User: An arginine at the very end of the target sequence caps a mostly helical binding site. The target is a bacterial HEPN domain-containing protein, and the binder is an antibody Fv.

Target: MSGRIDPSWLVFDSVENAEHDRCVDCFSRPDGSLGFEEFRRDVEDGGAWTPVQHYSGLSYKTKDEALLAARKAVVWLAEALERRTR

Starting binder: VH: QVQLVESGGGVVRPGRSLRLSCAASGFTFDDYKDNWVRQAPGKGLEWVAYISLSGLEKYYRDSVKGRFTISRDDSKNTLYLQMNSLRTEDTAVYYCARALLLDTLLLLVLLVMGVWGLGTTVTVSS VL: DIVMTQSPLSLSVTPGEPASISCRSSQSVVNKDGINFLDWYLQKPGHSPQLLIYLASNRYSGVPDRFSGSGSGTEYTLKISRVEAEDVGVYYCMQDKYDPYTFGQGTKLEIK

In silico complex, binder last:
Amino acid sequence: MSGRIDPSWLVFDSVENAEHDRCVDCFSRPDGSLGFEEFRRDVEDGGAWTPVQHYSGLSYKTKDEALLAARKAVVWLAEALERRTR
Amino acid sequence: QVQLVESGGGVVRPGRSLRLSCAASGFTFDDYKDNWVRQAPGKGLEWVAYISLSGLEKYYRDSVKGRFTISRDDSKNTLYLQMNSLRTEDTAVYYCARALLLDTLLLLVLLVMGVWGLGTTVTVSS
Amino acid sequence: DIVMTQSPLSLSVTPGEPASISCRSSQSVVNKDGINFLDWYLQKPGHSPQLLIYLASNRYSGVPDRFSGSGSGTEYTLKISRVEAEDVGVYYCMQDKYDPYTFGQGTKLEIK
Repeated sequence: MSGRIDPSWLVFDSVENAEHDRCVDCFSRPDGSLGFEEFRRDVEDGGAWTPVQHYSGLSYKTKDEALLAARKAVVWLAEALERRTR
Repeated sequence: QVQLVESGGGVVRPGRSLRLSCAASGFTFDDYKDNWVRQAPGKGLEWVAYISLSGLEKYYRDSVKGRFTISRDDSKNTLYLQMNSLRTEDTAVYYCARALLLDTLLLLVLLVMGVWGLGTTVTVSS
Repeated sequence: DIVMTQSPLSLSVTPGEPASISCRSSQSVVNKDGINFLDWYLQKPGHSPQLLIYLASNRYSGVPDRFSGSGSGTEYTLKISRVEAEDVGVYYCMQDKYDPYTFGQGTKLEIK
């Protein structure tokens, strides 16, 4: 059972790094605000995802603003998105 | 104005090393993928290597893999190409090219090589 | 590696007349969203390459509207509606969907 994010939030994008030991979730909240959070796990254990920082305490008005903020905060995200887009 | 300026080319014998530099200035975006592209005398363009947006991943054409190393020093805004065990077939003009994020597709990370340096010449001869 | 094949390799055009250059890739360079990872470059004599067309059909900043690109999948075309003296140089297509990035052989454009 993952305590990953609040169950009332709707994840609209989820991206893992190349090593599969980090991910970013982008989500919308019931009030319409947008947010993101970075998680980590120990891949060898198959462990649960735990937050890296409390980025989910921040709020954005649009998906574009949340994704831009996520790319600035999470160093591997822009290149993971670029690889996925190709 | 954005600019890329290469340096470090020269004439060397086979088996020697050179390090190319590419000084970047005027860029305001943080998301870019930097490339080296070369052109042998009288020949077409040949992609050599890139370094990923975060610098965590590097990719090389097969003919230079294990001999060339791409790197980037963000504090100096400088891209490098360390070229070891040079061969005569490495003789070329070397360009750095910066792929920048397209503004119109922020939800998709799309990069285009819109900015090129003037090139620096490497000649490897006996 | 993806092979990019240009045709013709050389072309001589009377000023004011149209020109057309084709580029064929050995496999599709289109992603799941229909985006064509095919760019066109011009290298004028004595200069570094400059981007003309990105993603098959979009003119880069400062490129005159007499340049246009089209195609999808494995076949792409660059057209110049009325060739001018400043258009002289070598034109390259390039794909960057797959590593390694690969260029076509180049098409040399000359004025008659």

How do they meet?

Expert: All structures and outcomes here are computational predictions about the interface, not measurements. Binder residues carry HC or LC for heavy or light chain, numbered sequentially along each; unprefixed residues are the target's. That arginine, Arg86, meets mainly LC loops, while HC CDR2 faces Glu79 and HC CDR3 covers Leu67, Leu81, Glu82 and Thr85. Each design is built on and compared with the baseline, the best design so far.

User: HC Val109 rests against Leu81 and Glu82, with a backbone hydrogen bond to Thr85. LC Phe37 lies against Thr85 and Arg86. Should I prioritize HC V109K + LC F37T?

Expert: No, predicted binding falls sharply, and no reliable pose emerges. Placing a charge beside Leu81 or removing the aromatic ring could each be responsible.

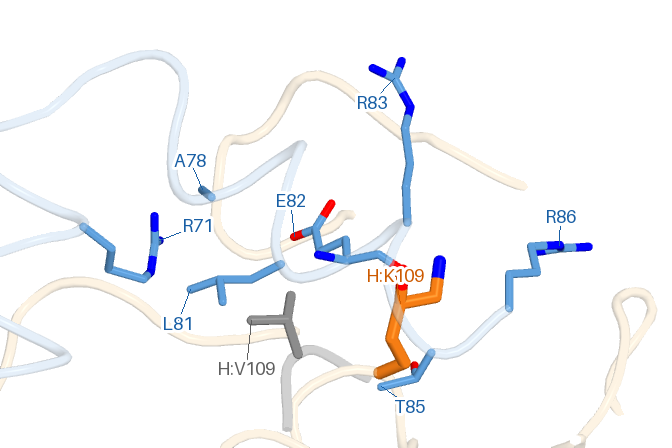
HC V109K near Leu81, Glu82 and Thr85, with the old side chain gray, the new one orange and target residues blue. Each close-up shows one of several predicted models, with close polar atoms joined by dashes; the discussion ignores those that don't recur across predictions.

User: LC Tyr101 only grazes Arg86. Does LC Y101Q make a better or a worse binder?

Expert: Neither; predicted binding stays comparable. The glutamine has no lasting contact, and HC Tyr50 loses its hydrogen bond to Arg86, suggesting that both the ring and that bond are dispensable.

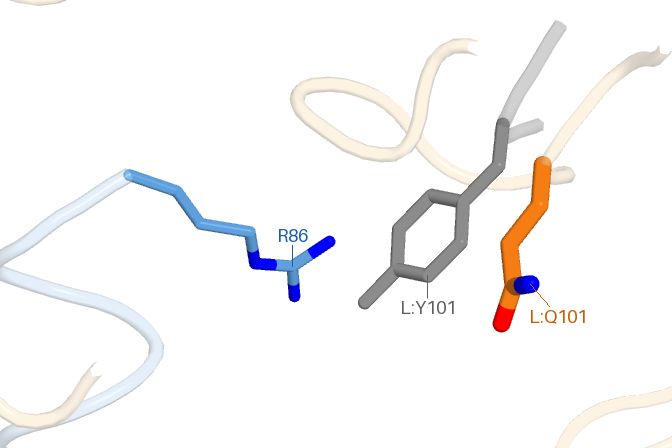
LC Y101Q beside Arg86.

User: LC Asp99 forms a salt bridge with Arg86. Is LC D99Y worth pursuing?

Expert: No, it is predicted to bind far worse, with no dependable pose. Tyrosine is neutral and bulky, so the likely cost is the lost charge pairing, perhaps with crowding.

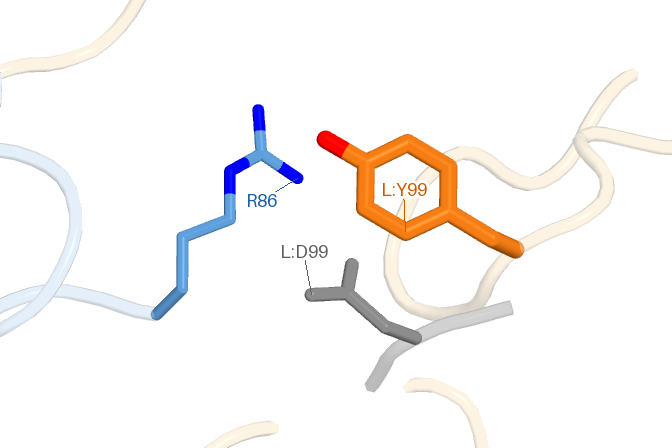
LC D99Y beside Arg86.

User: HC Asp30 brushes Lys72, and LC Asn31 hydrogen-bonds to the backbone of Thr85. Should I prioritize HC D30W + LC N31S?

Expert: There is no particular reason to; computed binding is essentially unchanged. The tryptophan finds no stable partner, and the serine only skims Thr85 and Arg86. LC Lys32 gains a hydrogen bond to the backbone of Arg84, which may offset the one lost.

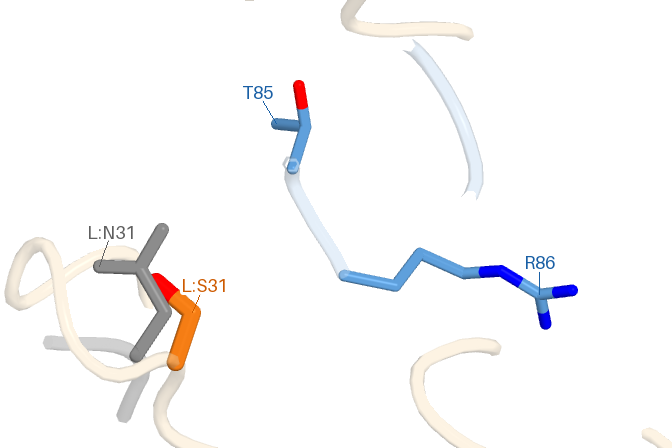
LC N31S beside Thr85 and Arg86.

User: HC Leu108 leans on Thr85, and LC Asp99 pairs with Arg86. Is the binder better or worse with HC L108F + LC D99S?

Expert: Much worse in the prediction, and the pose is uncertain. The phenylalanine may contribute, but setbacks with both large and small replacements for LC Asp99 point toward the missing charge.

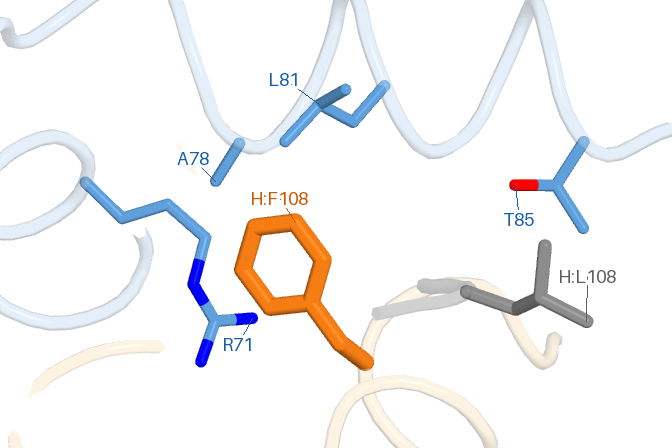
HC L108F laid onto the earlier design's pose, near Leu81 and Thr85.

User: HC Val112 has no consistent contact with the target. Is HC V112I worth pursuing?

Expert: Not for binding, which is expected to stay about level. Isoleucine makes no lasting contact either, so its extra carbon probably has nothing to cover.

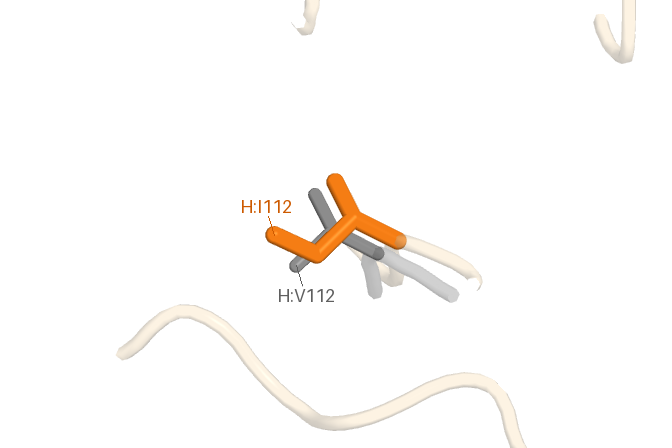
HC V112I, with no target residue close enough to be drawn.

User: HC Ser54 holds Glu79 through side-chain and backbone hydrogen bonds. Should I prioritize HC S54K?

Expert: Yes, predicted binding rises, and this becomes the baseline. The lysine keeps the backbone bond and lies against Val75 and Glu79. HC Leu53 and HC Gly55 gain backbone hydrogen bonds to Glu79, HC Leu56 meets Trp76, and HC Glu57 no longer sits close to the like charge of Glu79. No salt bridge appears for the lysine, so the benefit plausibly comes from its long carbon chain and a better-seated loop.

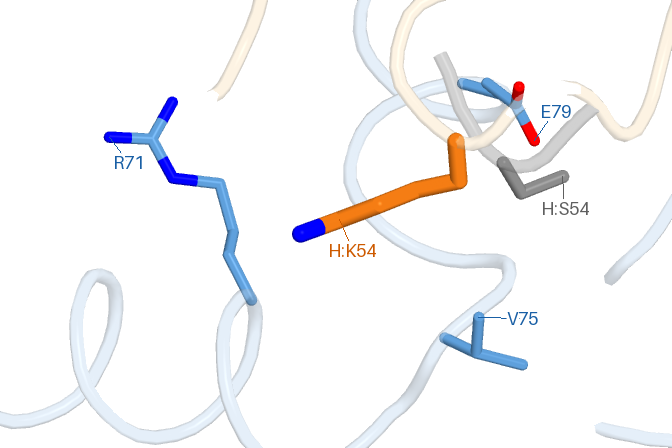
HC S54K near Arg71, Val75 and Glu79.

User: HC Ser52 touches and hydrogen-bonds to Glu79, while HC Thr104 has no stable contact. Does HC S52N + HC T104N give a better or a worse binder?

Expert: A better one by prediction, so both mutations join the baseline. HC Asn52 still touches Glu79 but now hydrogen-bonds to Glu82. HC Leu53 trades Glu79 and Glu82 for Ala78, and HC Glu57 gains a backbone bond to Glu79, although their charges are close again. The longer amide may suit the reach to Glu82. HC Asn104 has no steady partner, but an indirect contribution cannot be excluded.

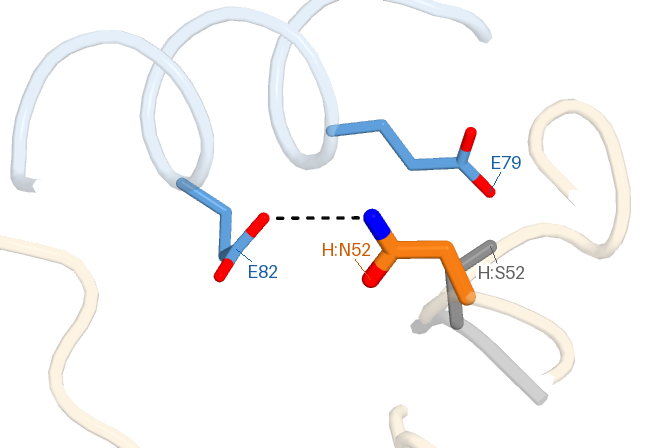
HC S52N beside Glu79 and Glu82.

User: HC Leu56 covers Trp76 and Glu79, with a backbone bond to the latter. HC Val109 still meets Leu81, Glu82 and Thr85. Is HC L56I + HC V109L worth pursuing?

Expert: Not for binding; the prediction is about the same, and the baseline stands. HC Ile56 adds contact with Val75, while HC Leu109 reaches Arg71 but loses the backbone bond to Thr85. These conservative swaps may each matter little, or they may cancel.

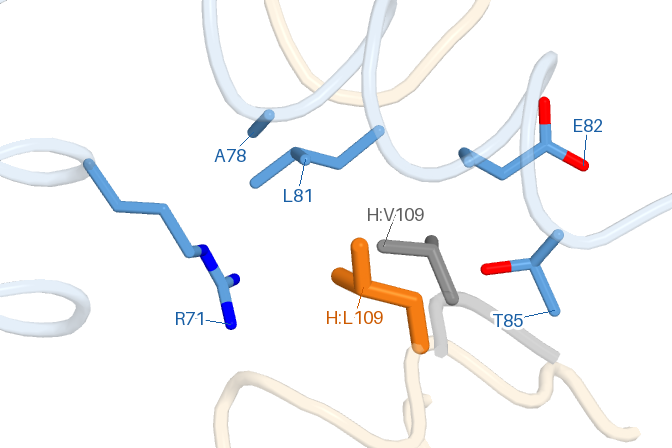
HC V109L near Arg71, Leu81, Glu82 and Thr85.

User: HC Tyr59 makes no lasting contact. Should I prioritize HC Y59Q + HC V109L, again replacing the valine beside Leu81 and Glu82?

Expert: Yes, modelled binding rises, and both mutations enter the baseline. HC Gln59 grazes Arg83, and HC Leu109 nestles against Ala78, Leu81 and Glu82, without the Thr85 bond. Leucine may fill that largely nonpolar patch better, but it brings no net gain alongside HC L56I, so neither mutation can take sole credit.

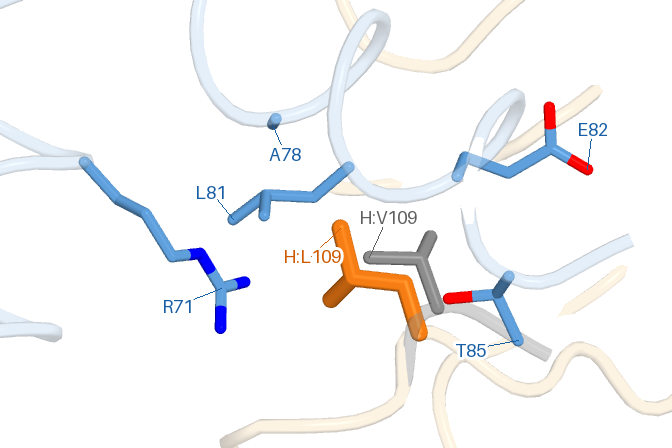
HC V109L near Ala78, Leu81, Glu82 and Thr85.

User: HC Lys54 now lies against Ala78 and Glu79. HC Glu57 forms a salt bridge with Arg83 but sits near the negative Glu79 and Glu82. Both binder residues make backbone bonds to Glu79. Is HC K54I + HC E57R better or worse?

Expert: It is predicted to be far worse. HC Ile54 touches only Val75, and HC Arg57 rests on Glu79 without a salt bridge. The Arg83 pairing disappears, as do the backbone bonds from HC positions 54 through 57 to Glu79. Those losses probably outweigh any relief from charge repulsion.

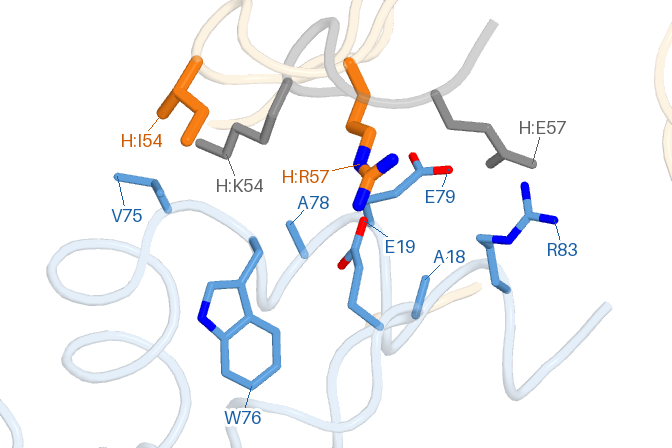
HC K54I + HC E57R near Val75, Ala78, Glu79 and Arg83.

User: At those same positions facing Ala78, Glu79 and Arg83, is HC K54S + HC E57Y worth pursuing?

Expert: No, computed binding drops steeply. HC Ser54 bonds to the backbone of Val75, and HC Tyr57 lies on Trp76 and Glu79. The Arg83 bridge goes, HC Asn52 lets go of Glu79 and Glu82, and HC Gly55 loses its Glu79 bond. New contacts elsewhere, with Leu67 and Arg86, apparently cannot make up for the loosened loop.

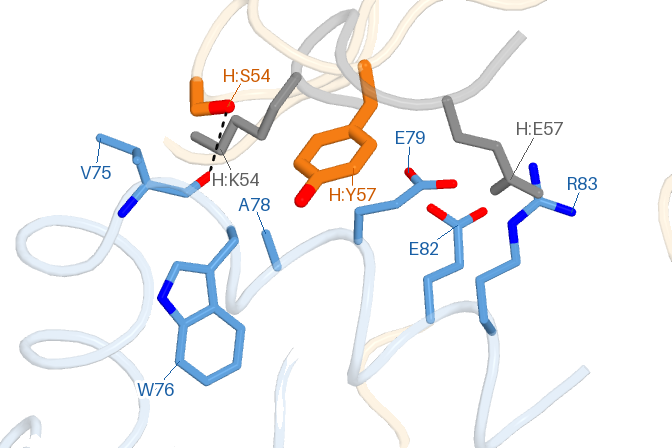
HC K54S + HC E57Y near Val75, Trp76, Glu79 and Arg83.

User: HC Lys54 and HC Leu56 cover Ala78 and Trp76 respectively, and both hold Glu79. Should I prioritize HC K54T + HC L56I?

Expert: No, predicted binding falls a long way. The pose shifts, both new residues settle on Val75, and the threonine bonds to its backbone. HC Asn52 and HC Gly55 again lose their hydrogen bonds. Both replacements branch close to the backbone, which may distort the loop. HC L56I is tolerated in an earlier pairing, making the loss of lysine the likelier cause.

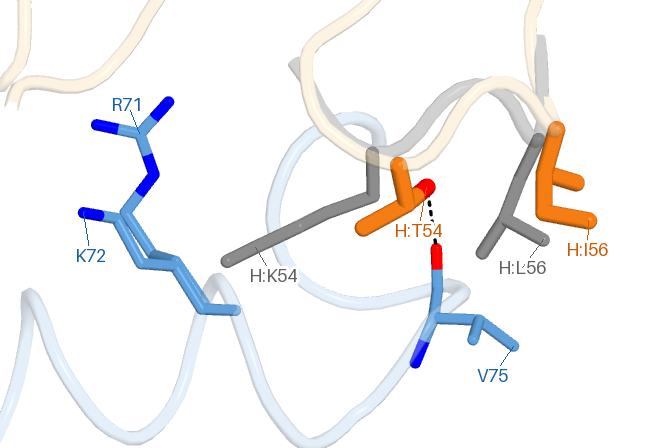
HC K54T + HC L56I near Arg71, Lys72 and Val75, with the old binder laid onto the new pose.

User: HC Asn52 bonds to Glu82, and HC Lys54 spans Ala78 and Glu79. Does restoring both serines, HC N52S + HC K54S, make the binder better or worse?

Expert: Worse, according to the prediction. Both serines hydrogen-bond to Glu79, but the Glu82 bond and the backbone bond from HC Gly55 are lost. This suggests that a grip spread along the loop serves better than two hydroxyls on one glutamate.

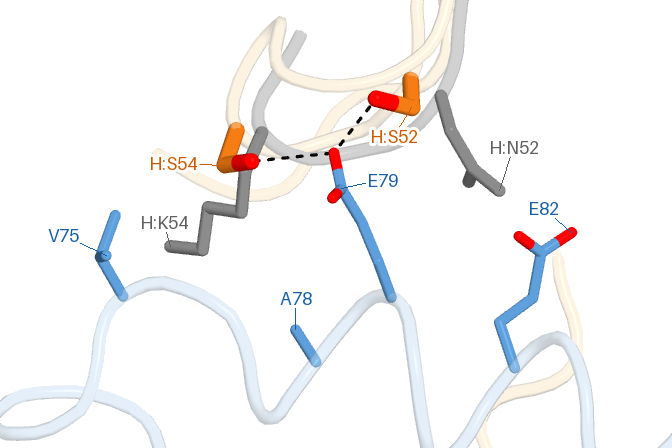
HC N52S + HC K54S near Ala78, Glu79 and Glu82.

User: With HC Asn52 against Glu79 and Glu82, and HC Leu56 against Trp76 and Glu79, is HC N52H + HC L56N worth pursuing?

Expert: No, it is expected to bind much worse. HC His52 touches Ala78 and Glu79 but makes no bond to Glu82. HC Asn56 leaves Trp76 and scarcely reaches Glu79, and HC Lys54 loses its Ala78 contact and backbone bond. The ring may crowd the loop, and a polar amide is probably a poor cover for tryptophan.

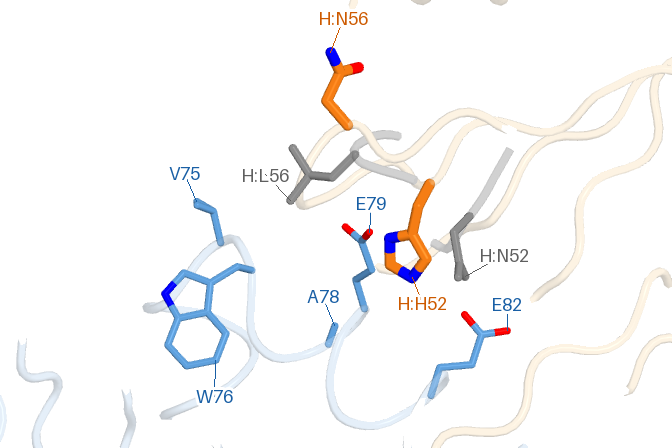
HC N52H + HC L56N near Trp76, Ala78, Glu79 and Glu82.

User: Which design is best overall?

Expert: The one carrying HC S52N + HC S54K + HC Y59Q + HC T104N + HC V109L, with LC unchanged. It is predicted to bind far better than the start, with moderate confidence in its interface.

Final binder: VH: QVQLVESGGGVVRPGRSLRLSCAASGFTFDDYKDNWVRQAPGKGLEWVAYINLKGLEKQYRDSVKGRFTISRDDSKNTLYLQMNSLRTEDTAVYYCARALLLDNLLLLLLLVMGVWGLGTTVTVSS VL: DIVMTQSPLSLSVTPGEPASISCRSSQSVVNKDGINFLDWYLQKPGHSPQLLIYLASNRYSGVPDRFSGSGSGTEYTLKISRVEAEDVGVYYCMQDKYDPYTFGQGTKLEIK

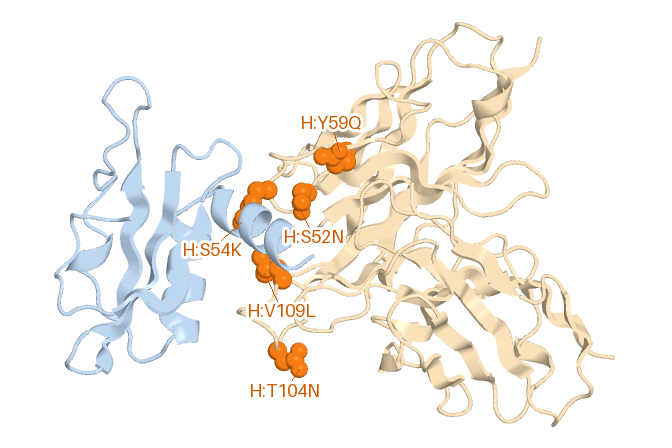
The whole final complex, with the target pale blue, the binder pale orange and side chains that differ from the start as orange spheres.

User: What does this target want from a binder?

Expert: The predictions favor an HC CDR2 loop that holds Glu79 through backbone hydrogen bonds from positions 54 through 57. Its preferred side chains are an amide at HC 52 for Glu82, a long lysine at HC 54 over Ala78, a hydrophobic residue at HC 56 for Trp76, and probably an acid at HC 57 for Arg83.

They also favor an aliphatic residue at HC 109 against Leu81 and an acid at LC 99 for Arg86. The best design keeps HC Lys33 paired with Glu82 and LC Phe37 against Thr85 and Arg86, though neither is tested alone.

The predictions argue against removing LC Asp99 or trading the Glu79 backbone bonds for scattered new contacts. Less certainly, because the evidence comes from paired mutations, they disfavor shortening HC Lys54, making HC 56 polar or putting a charge at HC 109.